# Mutational analysis of a nanobody against UPF0235 protein GX846_02815

The target is the bacterial UPF0235 protein GX846_02815.

Target sequence: MKKRVPDSTFTDIDARIIPKSSRNEITALEQGIVKIRVTAPPVDGLANRAVIELISKKFKIPKKNIEIISGDKSKNKRIRVHGISCLDF

Starting nanobody, numbered sequentially rather than by an antibody scheme: QVQLQESGGGLVMTGGSLRLSCAVSGRTSSIFVMAWFRQAPGKEREFVSGMLWILDLSYSADSVKDRFTISRDKTKNTVYLQMNSLKPEDTAVYYCAASRRLVSLRDPEPEYFDYWGQGTQVTVSS

The two are predicted to dock like this:
């Protein structure tokens, strides 16, 4: 029987973003760091939106539940995913 | 293929301090999260403190925050639990646990952890 997940629950992803890649891809590197490749260029939110869309698609989570909480203009980002306690990459 | 071995448990007086160690061996590159859990007689195993394996980012349960600190020695592949201001309510078997999944440290259920040590007894007396 599965325990109910509280509404305030979240899981943070520490990610290295690689923009202008040949494909969109999420790869778990090692030990808490995730590599995220996006085809979008690294300009004014385009790469950030692509990252959110990719996470949303991979884990089937609404985009509104995914936010970049630090590193908005950096290749090293912390991404908060609300409503989930465990992510299996 | 990760092995965990706890040590450092024992008998200590109320107000005392104790440091638990967890030696981590095997395929440590697969670990995302390390945590300490504890289990008192007749109770369910409960989260104590946890950390991301690489990052010095940790979280402790409300009942032990400001008294217990988790840390890691990268050169020895060892995780520690520093326990200060111990109370009789802290009496339990303490377990080291590891997960290959990214587990939220705000809701760390035992079922999310893949590897467990055998436990070490901590007894806090009056």
């Amino acid at each position: 029987m599965k325990k109910r997940v509280p509404d305030s629950t979240f899981t943070d992803i520490d990610a290295r973003i690689i923009p202008k890649s040949s494909r969109n891809e999420i790869t778990a590197l090692e030990q808490g760091i995730v590599k995220i490749r996006v085809t979008a260029p690294p300009v004014d939110g385009l790469a950030n939106r692509a990252v959110i869309e990719l996470i949303s698609k991979k884990f089937k989570i609404p985009k509104k539940n995914i936010e970049i909480i630090s590193g908005d203009k950096s290749k090293n980002k912390r991404i908060r995913v609300h409503g989930i306690s465990c992510l299996d990459f | 293929q990760v092995q965990l071995q706890e040590s450092g448990g024992g008998l200590v007086m109320t107000g005392g301090s104790l440091r638990l160690s967890c030696a981590v061996s095997g395929r440590t590159s697969s670990i995302f999260v390390m945590a300490w859990f504890r289990q008192a007689p007749g109770k369910e195993r409960e989260f104590v403190s946890g950390m991301l394996w690489i990052l010095d980012l940790s979280y402790s349960a409300d009942s032990v925050k400001d008294r217990f600190t988790i840390s890691r020695d990268k050169t020895k592949n060892t995780v520690y639990l520093q326990m200060n201001s111990l109370k009789p309510e802290d009496t339990a078997v303490y377990y080291c646990a590891a997960s290959r999944r990214l587990v939220s440290l705000r809701d760390p259920e035992p079922e999310y952890f893949d590897y467990w040590g055998q436990g070490t007894q901590v007894t806090v007396s009056s």

All structures and effects on binding described here are computational predictions, not laboratory measurements.

## The target's Q31 loop and neighbouring strands

Mutant S29->L, in the binder's CDR1, shows a predicted gain in affinity over the starting design. Serine only grazes target E30 and Q31, whereas leucine rests against both and forms a backbone-to-backbone hydrogen bond with Q31. The larger side chain probably helps seat CDR1 where the two main chains can pair. This mutant becomes the baseline.

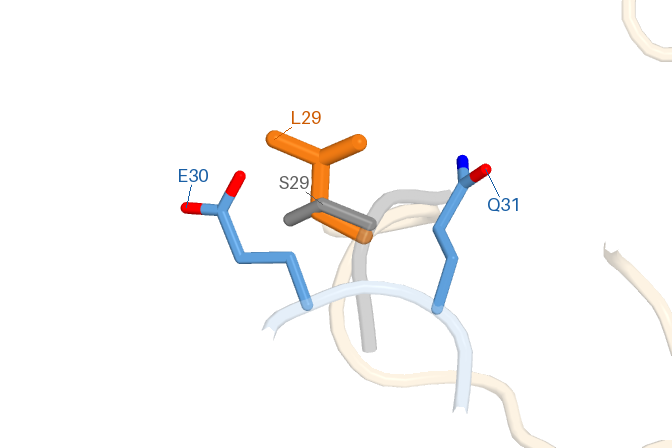
S29->L beside target E30 and Q31, with the old side chain in gray, the new one in orange and target residues in blue. Here and below, any dashes link polar atoms that lie close in one sampled model; a bond that most other predictions lack is treated as absent in the text.

The next mutant combines L57->T in CDR2 with L102->R in CDR3, and the computed verdict is a greatly impaired binder. Binder L57 lies at the fringe, near target D14 and R78. L102 sits among target T11, I13, L87 and F89 and pairs its backbone with L87. The mutant cannot be placed reliably on the target. A charge entering this largely hydrophobic site is the likely cause, although the arginine is not tested alone.

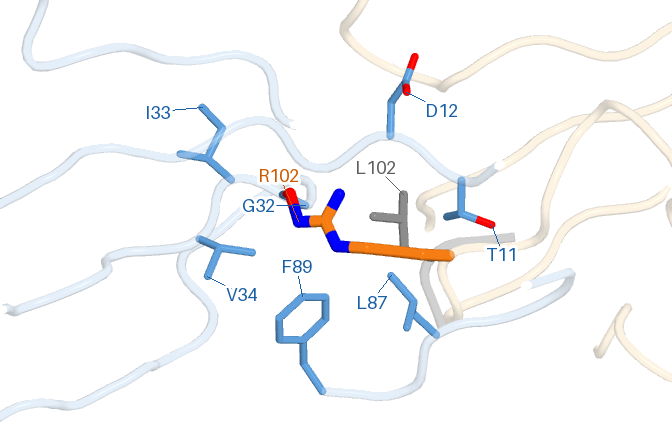
L102->R with target residues including T11, V34, L87 and F89.

With L57->T and the CDR3 mutation R106->Y in place, the binder is predicted to outbind the baseline. T57 gains a hydrogen bond to target R78, which a leucine side chain cannot make. Y106 lies against target F10 as the arginine did, and its ring may suit that aromatic neighbour better. Neither mutation can be credited alone, but the tolerance of T57 here points to L102->R as the source of the previous loss. Both T57 and Y106 join the baseline.

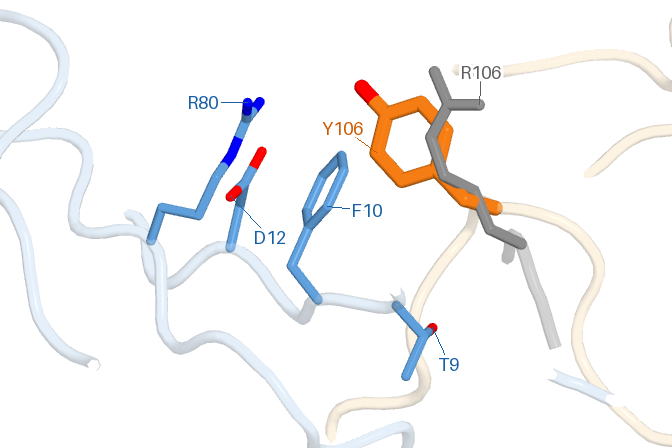
R106->Y with target T9, F10, D12 and R80.

In the mutant carrying F32->W in CDR1 and W53->L in CDR2, modelled recognition of the target is about equal to the baseline's. W32 keeps the phenylalanine's contacts with target A28, G32, V34 and F89 and adds Q31, while L53 loses its hold on Q31. Elsewhere, binder D107 gains a hydrogen bond to target S85, but binder I54 and T57 let go of Q31 and R78, respectively. These gains and losses may cancel, and neither mutation is kept.

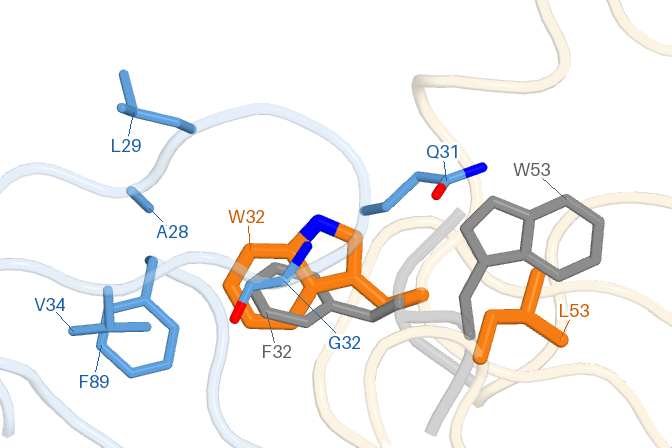
F32->W and W53->L with target residues including A28, Q31, V34 and F89.

## CDR3 along target S85 to D88, and the edge of CDR1

Mutant Y112->D, assessed against the target, gives a large loss in predicted affinity. The tyrosine covers target S85 and C86, while aspartate only brushes C86. A short, charged side chain seems a poor substitute for the ring's broad packing surface.

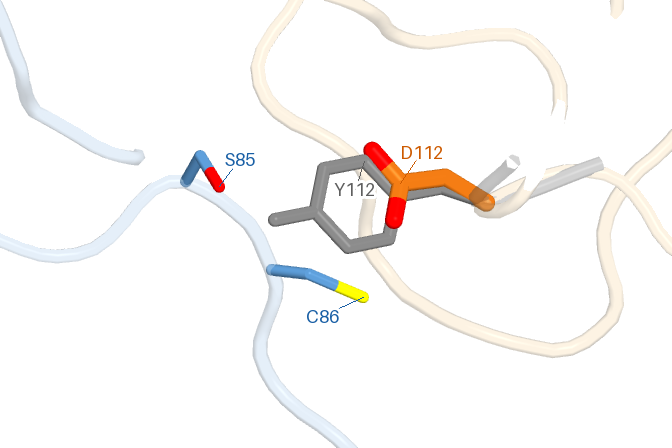
Y112->D beside target S85 and C86.

For R101->L, the prediction is an impaired binder. Both side chains lie against target C86 and D88, so the contacts alone do not explain the loss. One plausible reason is that arginine's positive charge complements the acidic D88, an attraction that leucine cannot supply.

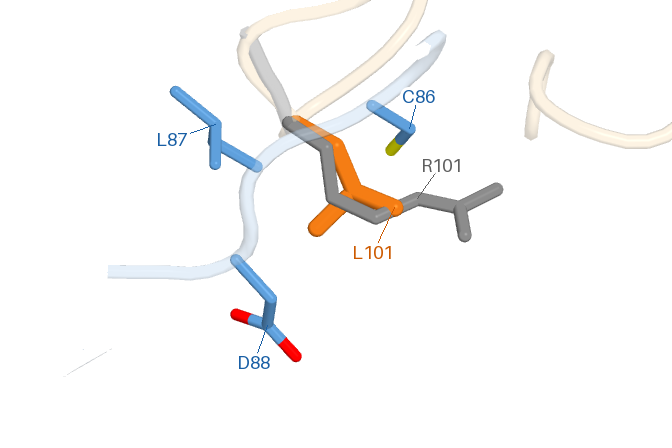
R101->L with target C86, L87 and D88.

With I31->S in CDR1, the binder is expected to fall far short of the baseline. Isoleucine makes only glancing contact with target Q31 and G32, yet the serine mutant has no dependable binding orientation. So little contact does not account for so large an effect, and I31 may instead support the shape of its own loop.

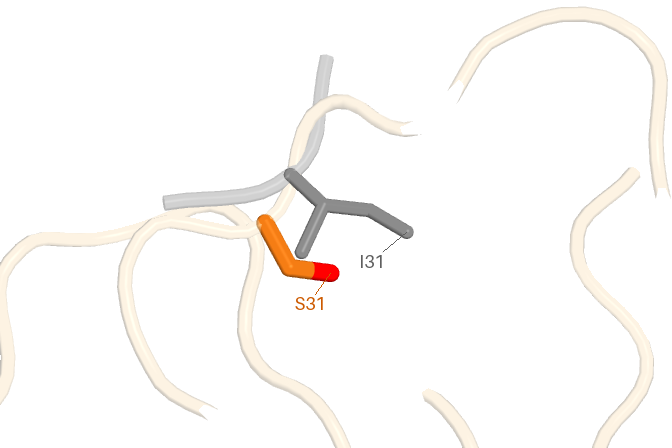
I31->S, with no target residue close enough to be drawn.

In the CDR3 double mutant R101->Y and S104->K, predicted recognition is much poorer than in the baseline. Binder S104 normally fits against target T11 and S85, hydrogen bonds to the backbone of F10 and pairs its own backbone with S85. No convincing complex emerges for the mutant. Lysine may be too long for this snug site, and tyrosine removes the positive charge beside target D88, but the two effects cannot be separated.

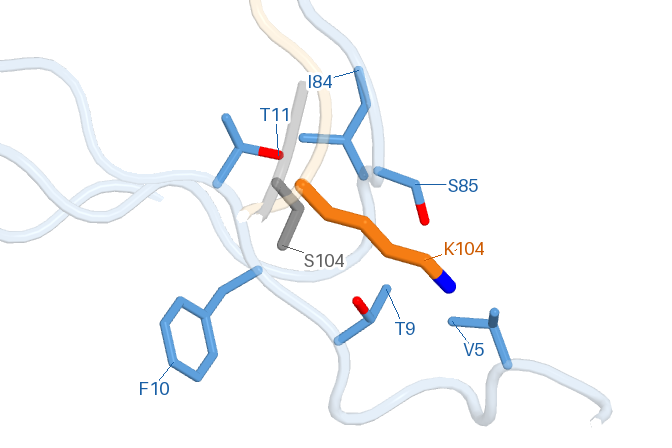
S104->K, laid onto the baseline's pose, with target residues including F10, T11, I84 and S85.

Mutant R101->E shows a steep drop in computed affinity. Where arginine rested on target C86 and D88, glutamate leaves the binder without a well-defined position. Repulsion from D88 would fit both single mutations here: removing the positive charge is costly, and reversing it costs more.

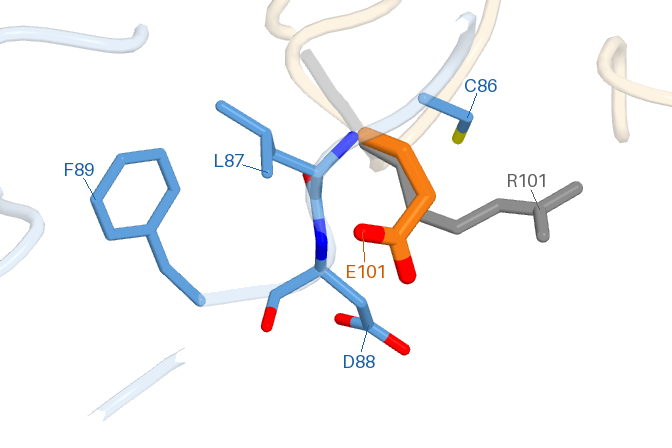
R101->E, laid onto the baseline's pose, with target C86, L87, D88 and F89.

The modelled verdict on Y112->E is a severely impaired binder. The ring that lay on target S85 and C86 is gone, and the complex is too uncertain to assign new contacts. Glutamate's extra length over aspartate offers no rescue, which suggests that the site needs a packing surface, disfavours negative charge, or both.

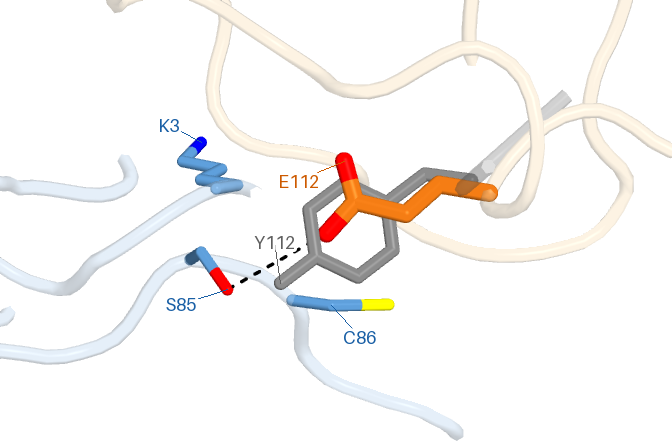
Y112->E with target K3, S85 and C86.

## CDR1 beside target Q31 and G32

With I31->V and F32->L together, the binder is predicted to underperform the baseline by a wide margin. Binder F32 normally sits against target A28, G32, V34 and F89, with I31 at the periphery. The mutant finds no reliable placement. Both replacements are hydrophobic but smaller, so shape and volume appear to matter in this loop, although either mutation could be responsible.

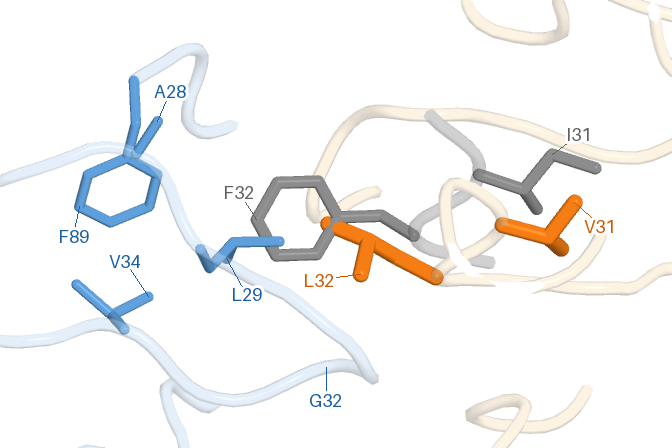
I31->V and F32->L with target residues including A28, G32, V34 and F89.

In the I31->Y mutant, computed recognition is far poorer than in the baseline. Isoleucine skims target Q31 and G32, tyrosine skims only Q31, and binder L29 loses its contact with target E30. Since both serine and tyrosine are costly here, isoleucine's particular shape may help position the rest of CDR1.

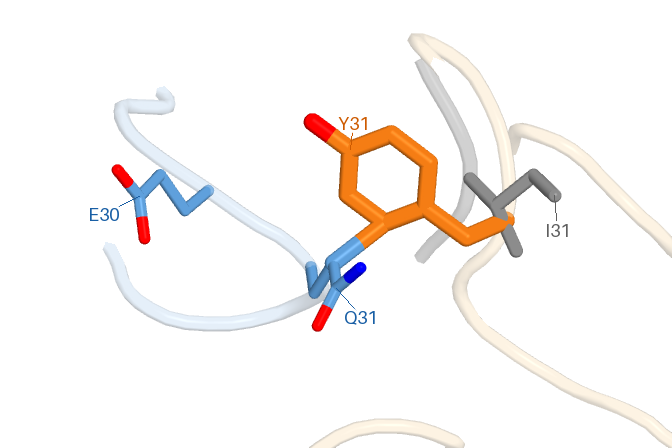
I31->Y beside target E30 and Q31.

## The target's N-terminal segment and the binder's aromatic contacts

Mutant Y106->D brings a loss in predicted affinity. Tyrosine leans on target F10, whereas aspartate makes no lasting contact with the target. Both arginine and tyrosine reach F10 from this position, so a long or broad side chain seems to be useful.

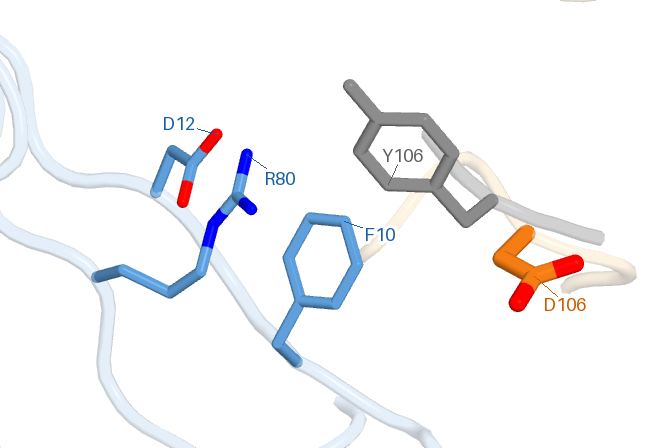
Y106->D with target F10, D12 and R80.

Pairing L52->R in CDR2 with Y112->V in CDR3 yields a binder modelled as weaker. Leucine scarcely reaches target D14, while arginine forms a salt bridge with it and a hydrogen bond to the backbone of target D12. Valine, however, keeps only target C86 of the tyrosine's partners. Binder F32 also loses target F89, and Y106 shifts from target F10 to T9. The lost packing may outweigh the new polar bonds, but the effect of R52 alone is unknown.

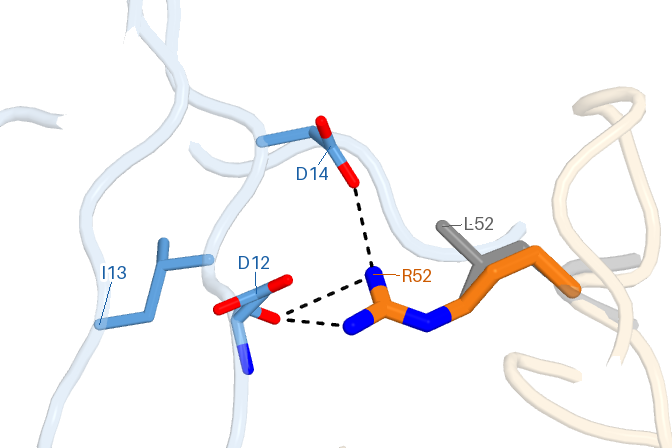
L52->R with target D12, I13 and D14.

With W53->S in place, the binder is expected to trail the baseline. Tryptophan lies against target Q31, which serine hardly reaches. Binder T57 gains a hydrogen bond to target D14 and packing with R78, and Y106 gains a hydrogen bond to target S8, apparently without making up the difference. The earlier W53->L mutant loses the same Q31 contact at no net cost, possibly because its accompanying W32 takes it over.

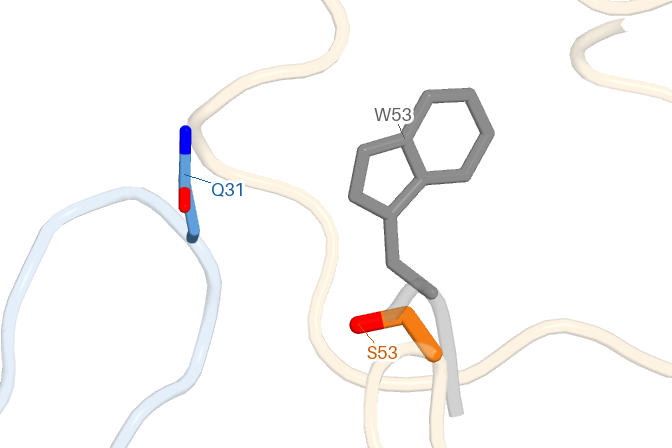
W53->S beside target Q31.

In the mutant with F32->L and Y106->F, predicted recognition is far below the baseline's. The original rings contact the target's A28, G32, V34 and F89 patch and its F10, respectively, and the mutant gives no trustworthy arrangement. Y106->F removes only a hydroxyl, while F32->L also appears in an earlier large loss. Leucine at position 32 is therefore the likelier cause, though it is not tested alone.

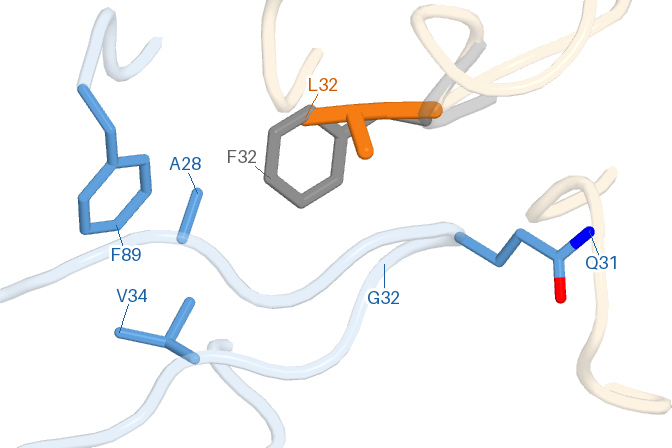
F32->L with target A28, Q31, G32, V34 and F89.

Mutant D107->R, in CDR3, shows a gain in predicted affinity. The baseline's aspartate has no persistent partner on the target. Arginine donates a hydrogen bond to the backbone of target D7, and neighbouring binder Y106 adds contact with target T9. Greater reach probably helps, and positive charge may also suit the acidic D7, although no salt bridge is seen. The mutation is kept.

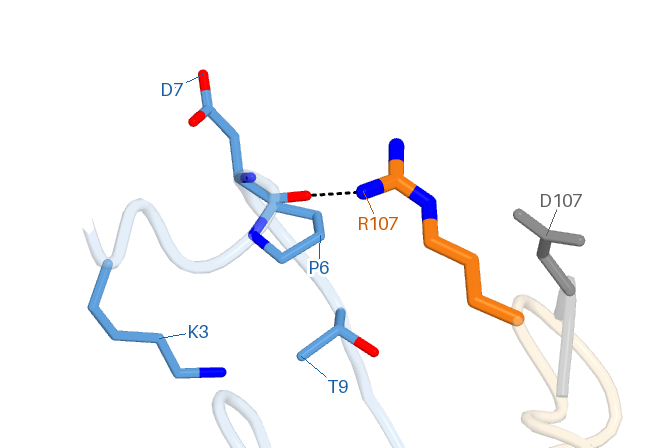
D107->R with target K3, P6, D7 and T9.

## The interface as a whole

The best design carries S29->L, L57->T, R106->Y and D107->R. It is predicted to bind far better than the starting nanobody, and its interface is modelled with moderate confidence.

Final sequence: QVQLQESGGGLVMTGGSLRLSCAVSGRTLSIFVMAWFRQAPGKEREFVSGMLWILDTSYSADSVKDRFTISRDKTKNTVYLQMNSLKPEDTAVYYCAASRRLVSLYRPEPEYFDYWGQGTQVTVSS

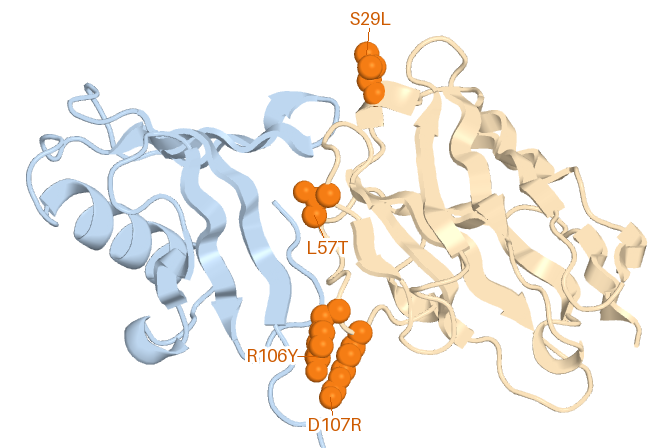
The final complex, with the target in pale blue, the binder in pale orange and side chains that differ from the start as orange spheres.

The predictions favour a CDR3 that pairs its backbone with target S85 and L87, with a hydrophobic leucine at binder position 102 and a small, hydrogen-bonding serine at 104. The evidence for both side chains comes from their contacts and from double mutants. Around them, the preferred residues are a positive arginine at 101 beside target D88, tyrosine at 112 over target S85 and C86, a large side chain such as tyrosine at 106 against target F10, and arginine at 107 reaching the backbone of target D7.

At the target's Q31 loop, the predictions favour binder leucine at 29, isoleucine at 31, an aromatic ring at 32 and tryptophan at 53. Binder I54 and L55 add packing against target Q31 and D14, respectively. Threonine is accepted at 57, but its hydrogen bond to target R78 does not persist in the final model.

The changes the predictions disfavour are acidic residues at binder positions 101, 106 and 112, replacement of I31, serine at 53 and, less certainly, leucine at 32 or long basic residues at 102 and 104. Overall, they favour preserving the existing packing and adding contacts at its edges, since new polar bonds do not make up for lost aromatic contacts in these mutants.